# Reading a nanobody's interface with a DUF503 protein

The target is a bacterial DUF503 domain-containing protein: MVVGVVVWELHIPGCASLKDKRAVVKSLKDRLHARFNVSAAETAHQDLLQRAELSVAVVATDRRQAQSVLSSADGMVEGRARIIDSYTTFY

The starting nanobody, numbered sequentially along its chain: QLQLVESGGGLVQAGGSMRLSCAASRNIRFDSMGWHRQAPGKQRELVAKIYGNGTFRADSVKGRFTISRDNTKNTVYLQMNSLKVEDTAVYYCAAVREGSPEAYWGQGTQVTVSS

Predicted complex (target, then binder):
Amino acid sequence: MVVGVVVWELHIPGCASLKDKRAVVKSLKDRLHARFNVSAAETAHQDLLQRAELSVAVVATDRRQAQSVLSSADGMVEGRARIIDSYTTFY
Amino acid sequence: QLQLVESGGGLVQAGGSMRLSCAASRNIRFDSMGWHRQAPGKQRELVAKIYGNGTFRADSVKGRFTISRDNTKNTVYLQMNSLKVEDTAVYYCAAVREGSPEAYWGQGTQVTVSS
């Protein structure tokens, strides 16, 4: 059993209000849940207009499966927000 | 504890190629390794990372940059092709150890792309 974790530090341009930013973050979480069997949450920067920290965890049978899920998740998030930084590890 | 040393930077003409190396002081087989860059007056940005068979590359470098690793040498590479002036930056190697969210950073290597 492997748990893969990714933390994304995101820049979300064009948000004029916290409501706008929260809608983008909600859309990202919904898309992640629609495509992957993962837990996802905004884990920091909830009060910043154009920044979010979004974290995902996946439980998989082996490291290769966890890596594949997180690689696909990286690609999906990058297409919708600018990834300033990203931290990935496996437990 | 974990030390990372970058090398391979320097001056290159636009359109040229360059390979950066990051030597680790310990085994990195199960770690997530990456390259970041910081241009003058800009925020540091993730360029590429590698974690087992998984990789990520920023849109700005897709098709031009490739990250790889040699676990027998505890070394991570960034192959940079079709270089542009906007790629001018200090490039940093980073590692996230297995089972830890904490990152380790190298001191950086300058890459300068002239027109």
């Amino acid at each position: 059993m492997v748990v893969g974790v990714v933390v994304w530090e995101l820049h979300i341009p064009g948000c004029a209000s916290l409501k706008d930013k929260r809608a983008v973050v909600k859309s990202l979480k919904d898309r992640l849940h629609a495509r992957f069997n993962v837990s996802a949450a905004e884990t920091a920067h909830q009060d910043l207009l154009q920044r979010a920290e979004l974290s995902v965890a996946v439980v998989a049978t082996d490291r290769r499966q966890a890596q594949s899920v997180l690689s696909s998740a990286d690609g999906m998030v990058e297409g919708r927000a600018r990834i300033i930084d990203s931290y990935t590890t496996f437990y | 504890q974990l030390q990372l040393v970058e090398s391979g930077g320097g001056l290159v003409q636009a359109g040229g190629s360059m390979r950066l190396s990051c030597a680790a002081s310990r085994n990195i087989r199960f770690d997530s390794m990456g390259w970041h860059r910081q241009a003058p007056g800009k925020q540091r940005e993730l360029v590429a990372k590698i974690y087992g068979n998984g990789t990520f590359r920023a849109d700005s470098v897709k098709g031009r940059f490739t990250i790889s690793r040699d676990n027998t040498k505890n070394t991570v590479y960034l192959q940079m092709n079709s270089l542009k002036v906007e790629d001018t930056a200090v490039y940093y190697c980073a590692a996230v150890r297995e089972g830890s969210p904490e990152a380790y950073w190298g001191q950086g290597t300058q890459v300068t792309v002239s027109s």

All structures and binding changes described here are computed predictions, not measurements.

## Where CDR2 and CDR3 meet the target

Can you tell whether the nanobody mutations Y51Q and S100W together improve or worsen binding? They greatly worsen predicted binding relative to the reference, meaning the best design so far, here the starting sequence. In CDR2, Y51 lies against target Q67, S71, T88 and F90 and hydrogen-bonds to D74 and the S71 backbone, spanning a helix and a strand. S100, in CDR3, only grazes target T89 and Y91. The variant cannot be placed reliably on the target. Losing the ring is a plausible cause, but the bulky tryptophan may contribute.

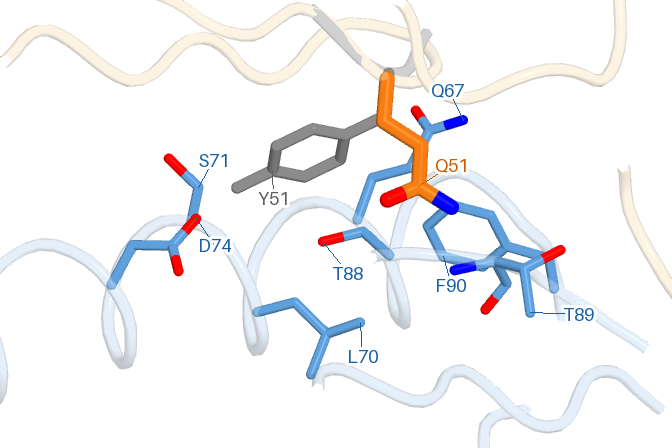
Y51Q overlaid on the earlier pose, with the old side chain gray, the new one orange and target residues, including Q67, S71, D74, T88 and F90, blue. Dashes in these pictures mark polar contacts in a single prediction; the text goes by what most predictions agree on, which may be fewer bonds.

Does the G54Y variant bind less or more avidly than the reference? Far less avidly, the prediction says. G54 in CDR2 sits just within reach of Q67 and S71 on the target helix. With tyrosine there, no dependable binding arrangement emerges in this sequence, so the contacts cannot explain the loss.

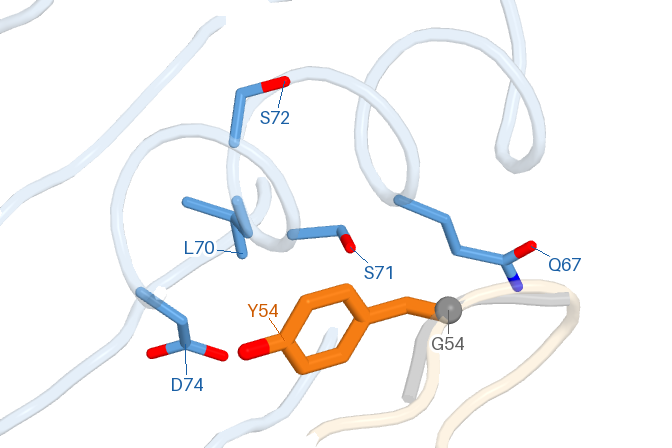
G54Y overlaid on the earlier pose, near target Q67, L70, S71, S72 and D74.

Should G99M go into an affinity-maturation round? No; it is predicted to undermine binding severely. G99 in CDR3 uses its backbone to hydrogen-bond with target T89 and the backbone of F90, whereas the methionine variant has no trustworthy placement. Glycine allows backbone shapes and close approaches that other residues resist, and the loop may need that freedom to reach the strand.

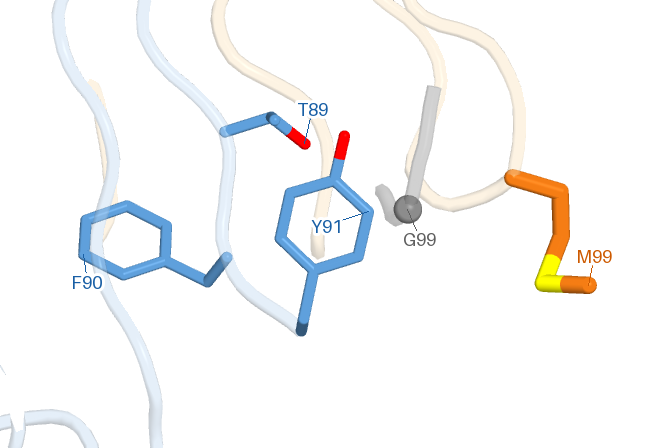
G99M superimposed on the earlier pose, beside target T89, F90 and Y91.

Before Y51S and R97A go on an order sheet, do they hurt binding? Yes, predicted binding suffers badly, and the starting design remains the reference. Serine is too short to span helix and strand as Y51 does. R97 in CDR3 bonds to target T89 through its backbone, which alanine could in principle also do. That casts suspicion on Y51S, though the modelled complex is too uncertain to settle it.

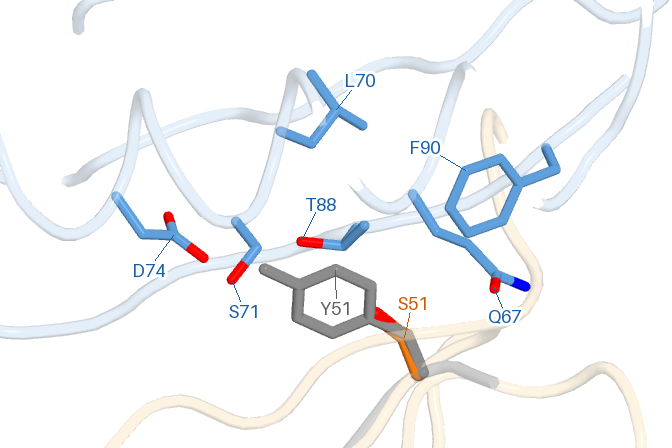
Y51S overlaid on the earlier pose, among target Q67, L70, S71, D74, T88 and F90.

## Around target R63 and D85

Do N53D, E98S and A103R together improve or worsen binding? They improve predicted binding greatly, and all three enter the reference. In CDR3, R103 keeps alanine's contact with target Y87 and adds a salt bridge to D85, a good use of a long side chain with a positive tip. S98 trades glutamate's salt bridge with target R63 for hydrogen bonds to R63 and the F90 backbone, while binder V96 gains contact with target T89.

In CDR2, position 53 loses its backbone hydrogen bond to target Q67. Binder Y51 also loses its bond to the target's S71 backbone, and binder D59 its hold on target E78. The new salt bridge is an appealing explanation for the net gain, but no mutation is tested alone.

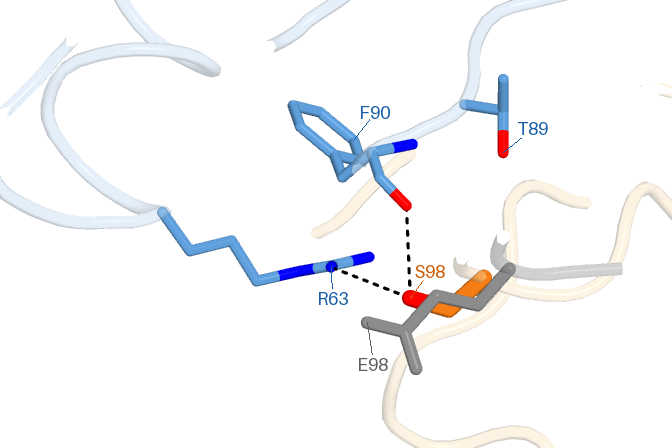
E98S with target R63, T89 and F90.

Would you expect a variant with F30D and S98V to bind less or more avidly than the reference? More avidly, as computed, and both mutations are carried forward. In CDR1, D30 gives up the ring's packing against target R63 but retains the backbone hydrogen bond, and its negative charge may suit that arginine. V98 exchanges serine's hydrogen bonds for nonpolar contact with target F90. Binder D59 also regains its hold on target E78. Either mutation could account for the gain.

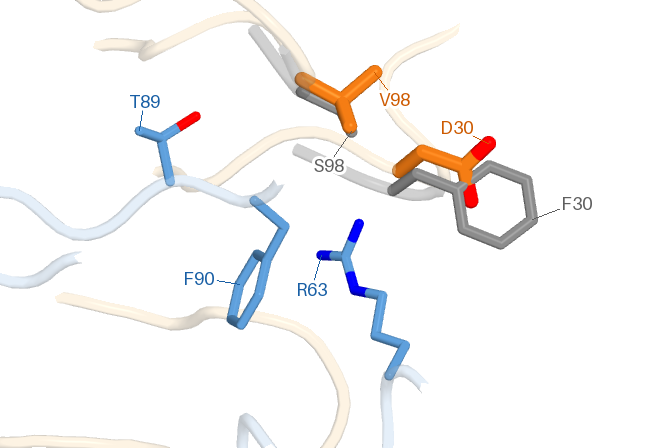
S98V and F30D with target R63, T89 and F90.

## The CDR2 face and its CDR3 neighbours

Do F56T and G99F belong in a maturation round? No; together they sharply reduce expected binding. F56 in CDR2 rests on target D74, E78 and I83, a broad patch for threonine to cover. G99F puts a large ring where the binder's backbone pairs with that of target F90. The variant finds no convincing fit, echoing G99M, although both changes could be harmful.

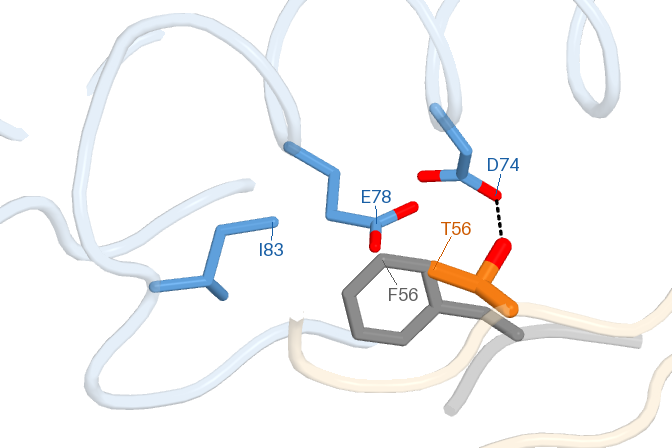
F56T with target D74, E78 and I83.

Suppose you are about to order Y51V, G52E and S100T together: do they hurt binding? Yes, modelled binding falls steeply. V51 still touches target T88 and F90 and picks up Q67, but loses S71 and has no hydroxyl to offer D74. E52 presses against target Q67, which glycine only skims, and T100 loses serine's backbone hydrogen bond to target T89. Binder S32 and V96 also lose their respective contacts with target T88 and T89, suggesting a looser seat along the strand.

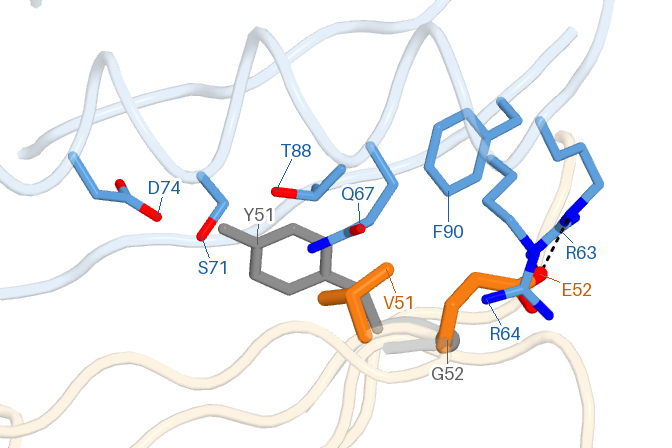
Y51V and G52E with target residues including R63, Q67, S71, D74, T88 and F90.

Can you say whether G54L with S100V improves or worsens binding? The pair makes predicted binding much worse. In the reference, G54 lies at the fringe of target Q67, and the S100 backbone hydrogen-bonds to target T89. Both replacements add nonpolar bulk, and branched valine could restrict the CDR3 backbone. Without a credible model of the complex, neither can be singled out.

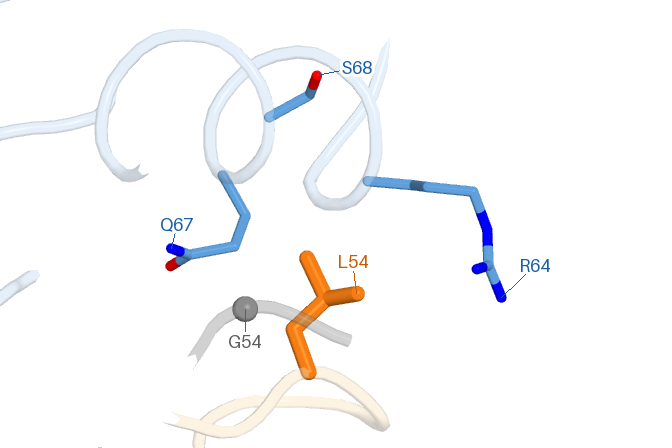
G54L with target R64, Q67 and S68.

Does a variant carrying F56T and A58V hold the target less or more tightly than the reference? Less tightly in the prediction, though the drop is not drastic. T56 hydrogen-bonds to target D74 but gives up the ring's packing across D74, E78 and I83. V58 in CDR2 remains marginal to the interface, like the alanine it replaces. Binder S32 and Y51 gain contacts, while framework L46 and D59 lose theirs with target S86 and E78, respectively. A polar bond seems a poor substitute for the ring's coverage.

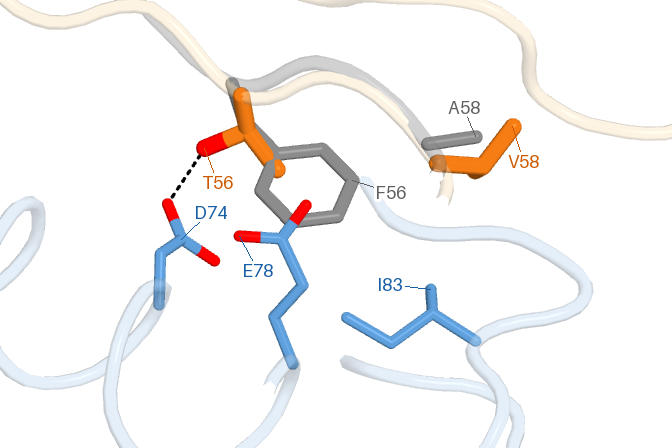
F56T and A58V with target D74, E78 and I83.

Should Y51H and F56L be taken into affinity maturation? No; computed binding deteriorates sharply, leaving no well-defined complex. Histidine is aromatic but shorter than Y51, which touches target S71, T88 and F90 while reaching D74 with a hydrogen bond. Leucine is nonpolar but lacks the flat face that F56 lays on target D74, E78 and I83. Chemical resemblance is apparently insufficient for at least one of these positions.

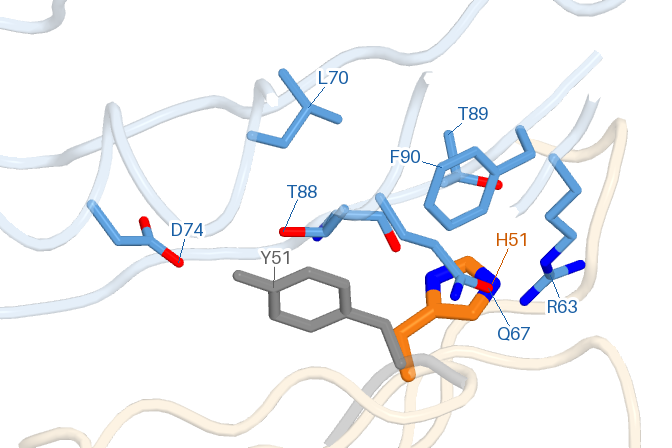
Y51H overlaid on the earlier pose, with target residues including Q67, L70, D74, T88 and F90.

Before you order K49D, G52T and V96Q, do you think they hurt binding? Yes, predicted binding suffers heavily, and the nanobody's position becomes uncertain. K49 in CDR2 forms a salt bridge with target D74 and hydrogen bonds with S86 and T88, so aspartate would bring a negative charge toward another. G52T adds bulk near target R63 and Q67, and V96Q makes a CDR3 contact with target Y87 and T89 polar. Charge reversal is a natural suspect, but is not isolated.

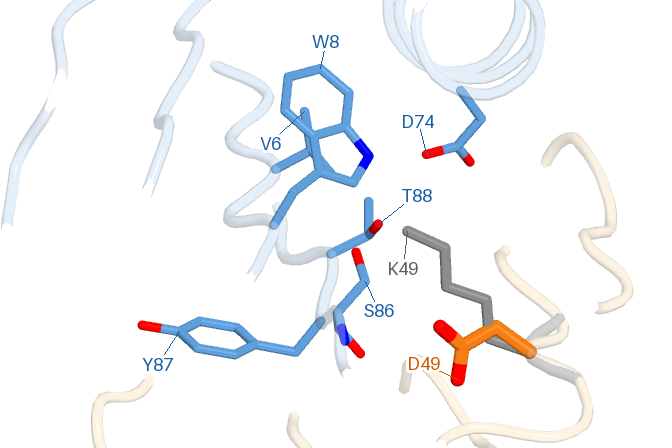
K49D superimposed on the earlier pose, with target V6, W8, D74, S86, Y87 and T88.

On the current reference, does G54Y improve or worsen binding? It improves predicted binding and joins the reference. Where glycine merely brushes target Q67, tyrosine lies along Q67, S68 and S71 of the helix. Binder Y51 also gains contact with target Q67, although binder D59 loses its backbone bond to target E78.

The same mutation fares very badly in the starting design, which differs at positions 30, 53, 98 and 103. Its benefit therefore appears to depend on the surrounding sequence. Neighbouring D53 might help the loop present the ring, but the contacts do not establish this.

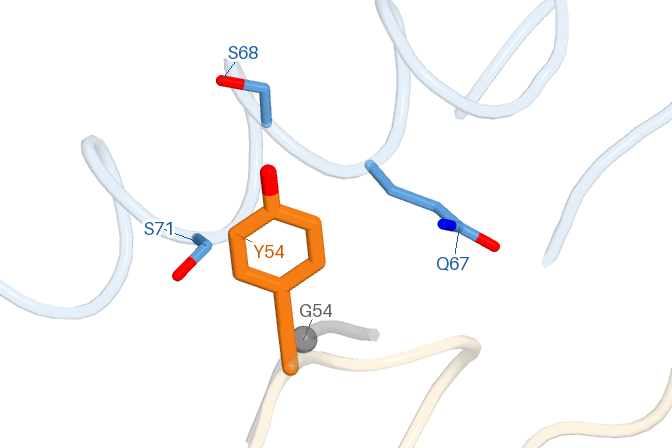
G54Y with target Q67, S68 and S71.

Is the F56E variant a less or more avid binder than the reference? Far less avid, according to the prediction, with no reliable bound structure. The phenylalanine ring covers target I83 and the acidic D74 and E78. Glutamate removes that nonpolar surface and probably adds repulsion from both acids.

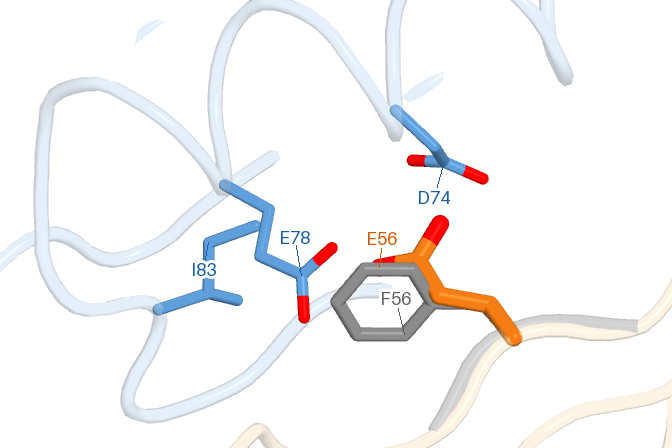
F56E overlaid on the earlier pose, beside target D74, E78 and I83.

Would you include G52S in a maturation round? It is best left out, since modelled binding weakens greatly. Glycine scarcely meets target R63 and Q67, whereas serine hydrogen-bonds to Q67. Binder D30 even gains a salt bridge to target R63, and binder G99 a backbone bond to target T89. However, binder L46, Y51 and Y54 lose their packing on target S86, S71 and S68, respectively. Even a small side chain here may shift the loop enough to outweigh the new polar bonds.

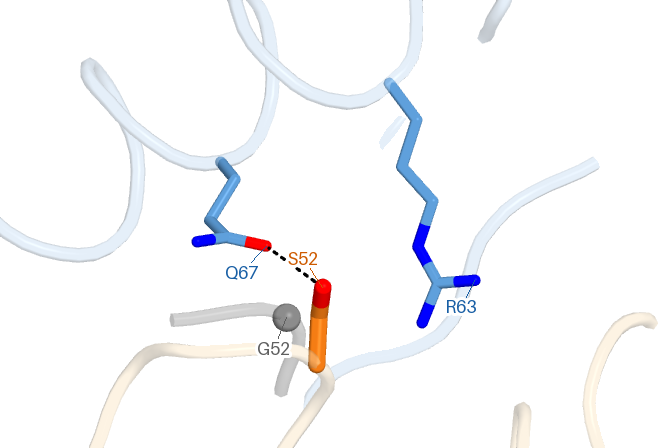
G52S with target R63 and Q67.

## Along the target strand through T88 and F90

If S32Y and V98E go on the order sheet, will binding suffer? Yes, by a wide predicted margin. In CDR1, Y32 leans on target T88 in place of serine's hydrogen bond to its backbone. E98 keeps valine's contact with target F90 and adds a salt bridge to R63. Yet binder H36 and K49 lose their hydrogen bonds to target D85 and T88, respectively, and binder L46 comes away from target S86. The larger residue at 32 may wedge the surfaces apart, though V98E could share the blame.

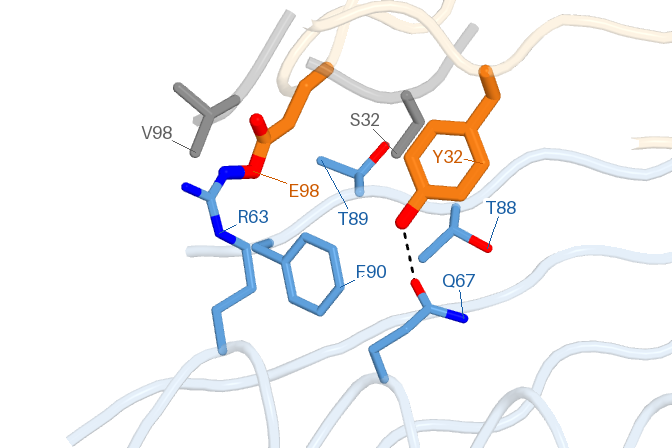
S32Y and V98E with target R63, Q67, T88, T89 and F90.

Can you judge whether Y51L, V98Q and P101V improve or worsen binding? They make computed binding far worse. L51 preserves contact with target T88 and F90 but loses tyrosine's links to Q67, S71 and D74 on the helix. Q98 swaps packing on target F90 for a bond to its backbone, and position 101 in CDR3 stays peripheral to target Y87 and Y91. Framework contacts rearrange, while binder D30 and K49 lose their bonds to target R63 and T88, respectively. The result fits a need for position 51 to engage both helix and strand.

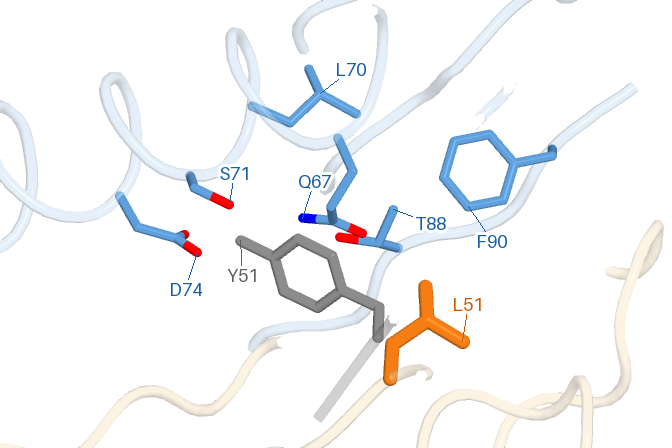
Y51L with target Q67, L70, S71, D74, T88 and F90.

Does the variant with D53N and R97Y bind less or more avidly than the reference? It is predicted to bind far less avidly, and neither mutation is kept. D53N restores the starting residue at a position that hardly touches target Q67, while R97 bonds to target T89 through its backbone. No secure placement results, and those contacts do not explain why. An effect on loop shape is possible.

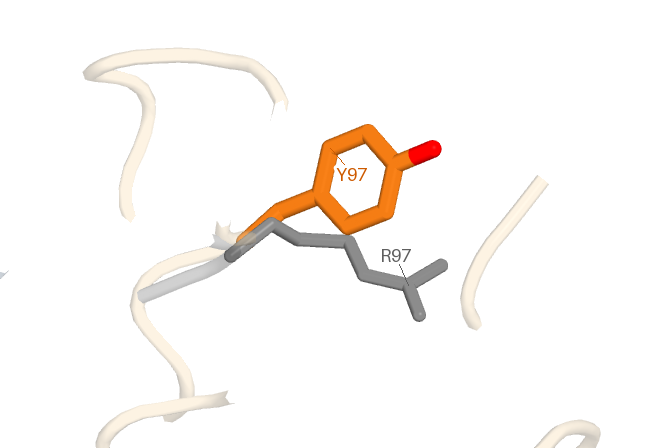
R97Y overlaid on the earlier pose, with no target residue close enough to be drawn.

## The interface as a whole

The best design overall carries F30D, N53D, G54Y, E98V and A103R, and is predicted to bind far better than the start, in a confidently modelled complex.

Its sequence is: QLQLVESGGGLVQAGGSMRLSCAASRNIRDDSMGWHRQAPGKQRELVAKIYGDYTFRADSVKGRFTISRDNTKNTVYLQMNSLKVEDTAVYYCAAVRVGSPERYWGQGTQVTVSS

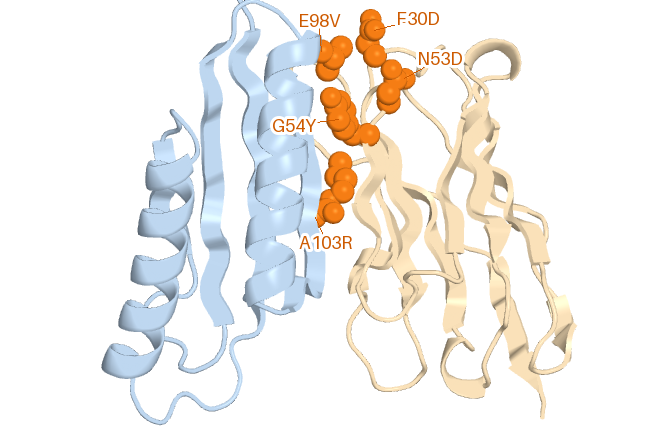
The whole final complex, with the target pale blue, the binder pale orange and the side chains that differ from the start as orange spheres.

The predictions favor a binder that holds the target's helix and its neighbouring strand together. CDR2 supplies much of that grip: a positive K49 beside target D74, a tyrosine at 51 whose ring and hydroxyl span both elements, and a broad nonpolar ring at 56 over target D74, E78 and I83. Tyrosine at 54 extends the helix contact, but helps only in the background carrying the other retained mutations.

Along the strand, the favored design relies on backbone hydrogen bonds from framework L46 and from R97, G99 and S100 in CDR3, with a small polar S32 at target T88. Valines at 96 and 98 cover target Y87, T89 and F90, while binder H36 and R103 engage target D85. D30, D53, V98 and R103 are supported as parts of combinations, so their individual contributions remain open.

The predictions argue against replacing the glycines at 52 and 99 or putting an acid at 56. Combined mutations also warn, less directly, against shrinking the rings at 51 and 56, reversing the charge at 49 and adding bulk at 32. They give little reason to seek an extra hydrogen bond or salt bridge at the cost of the aromatic packing that seats CDR2 on the helix.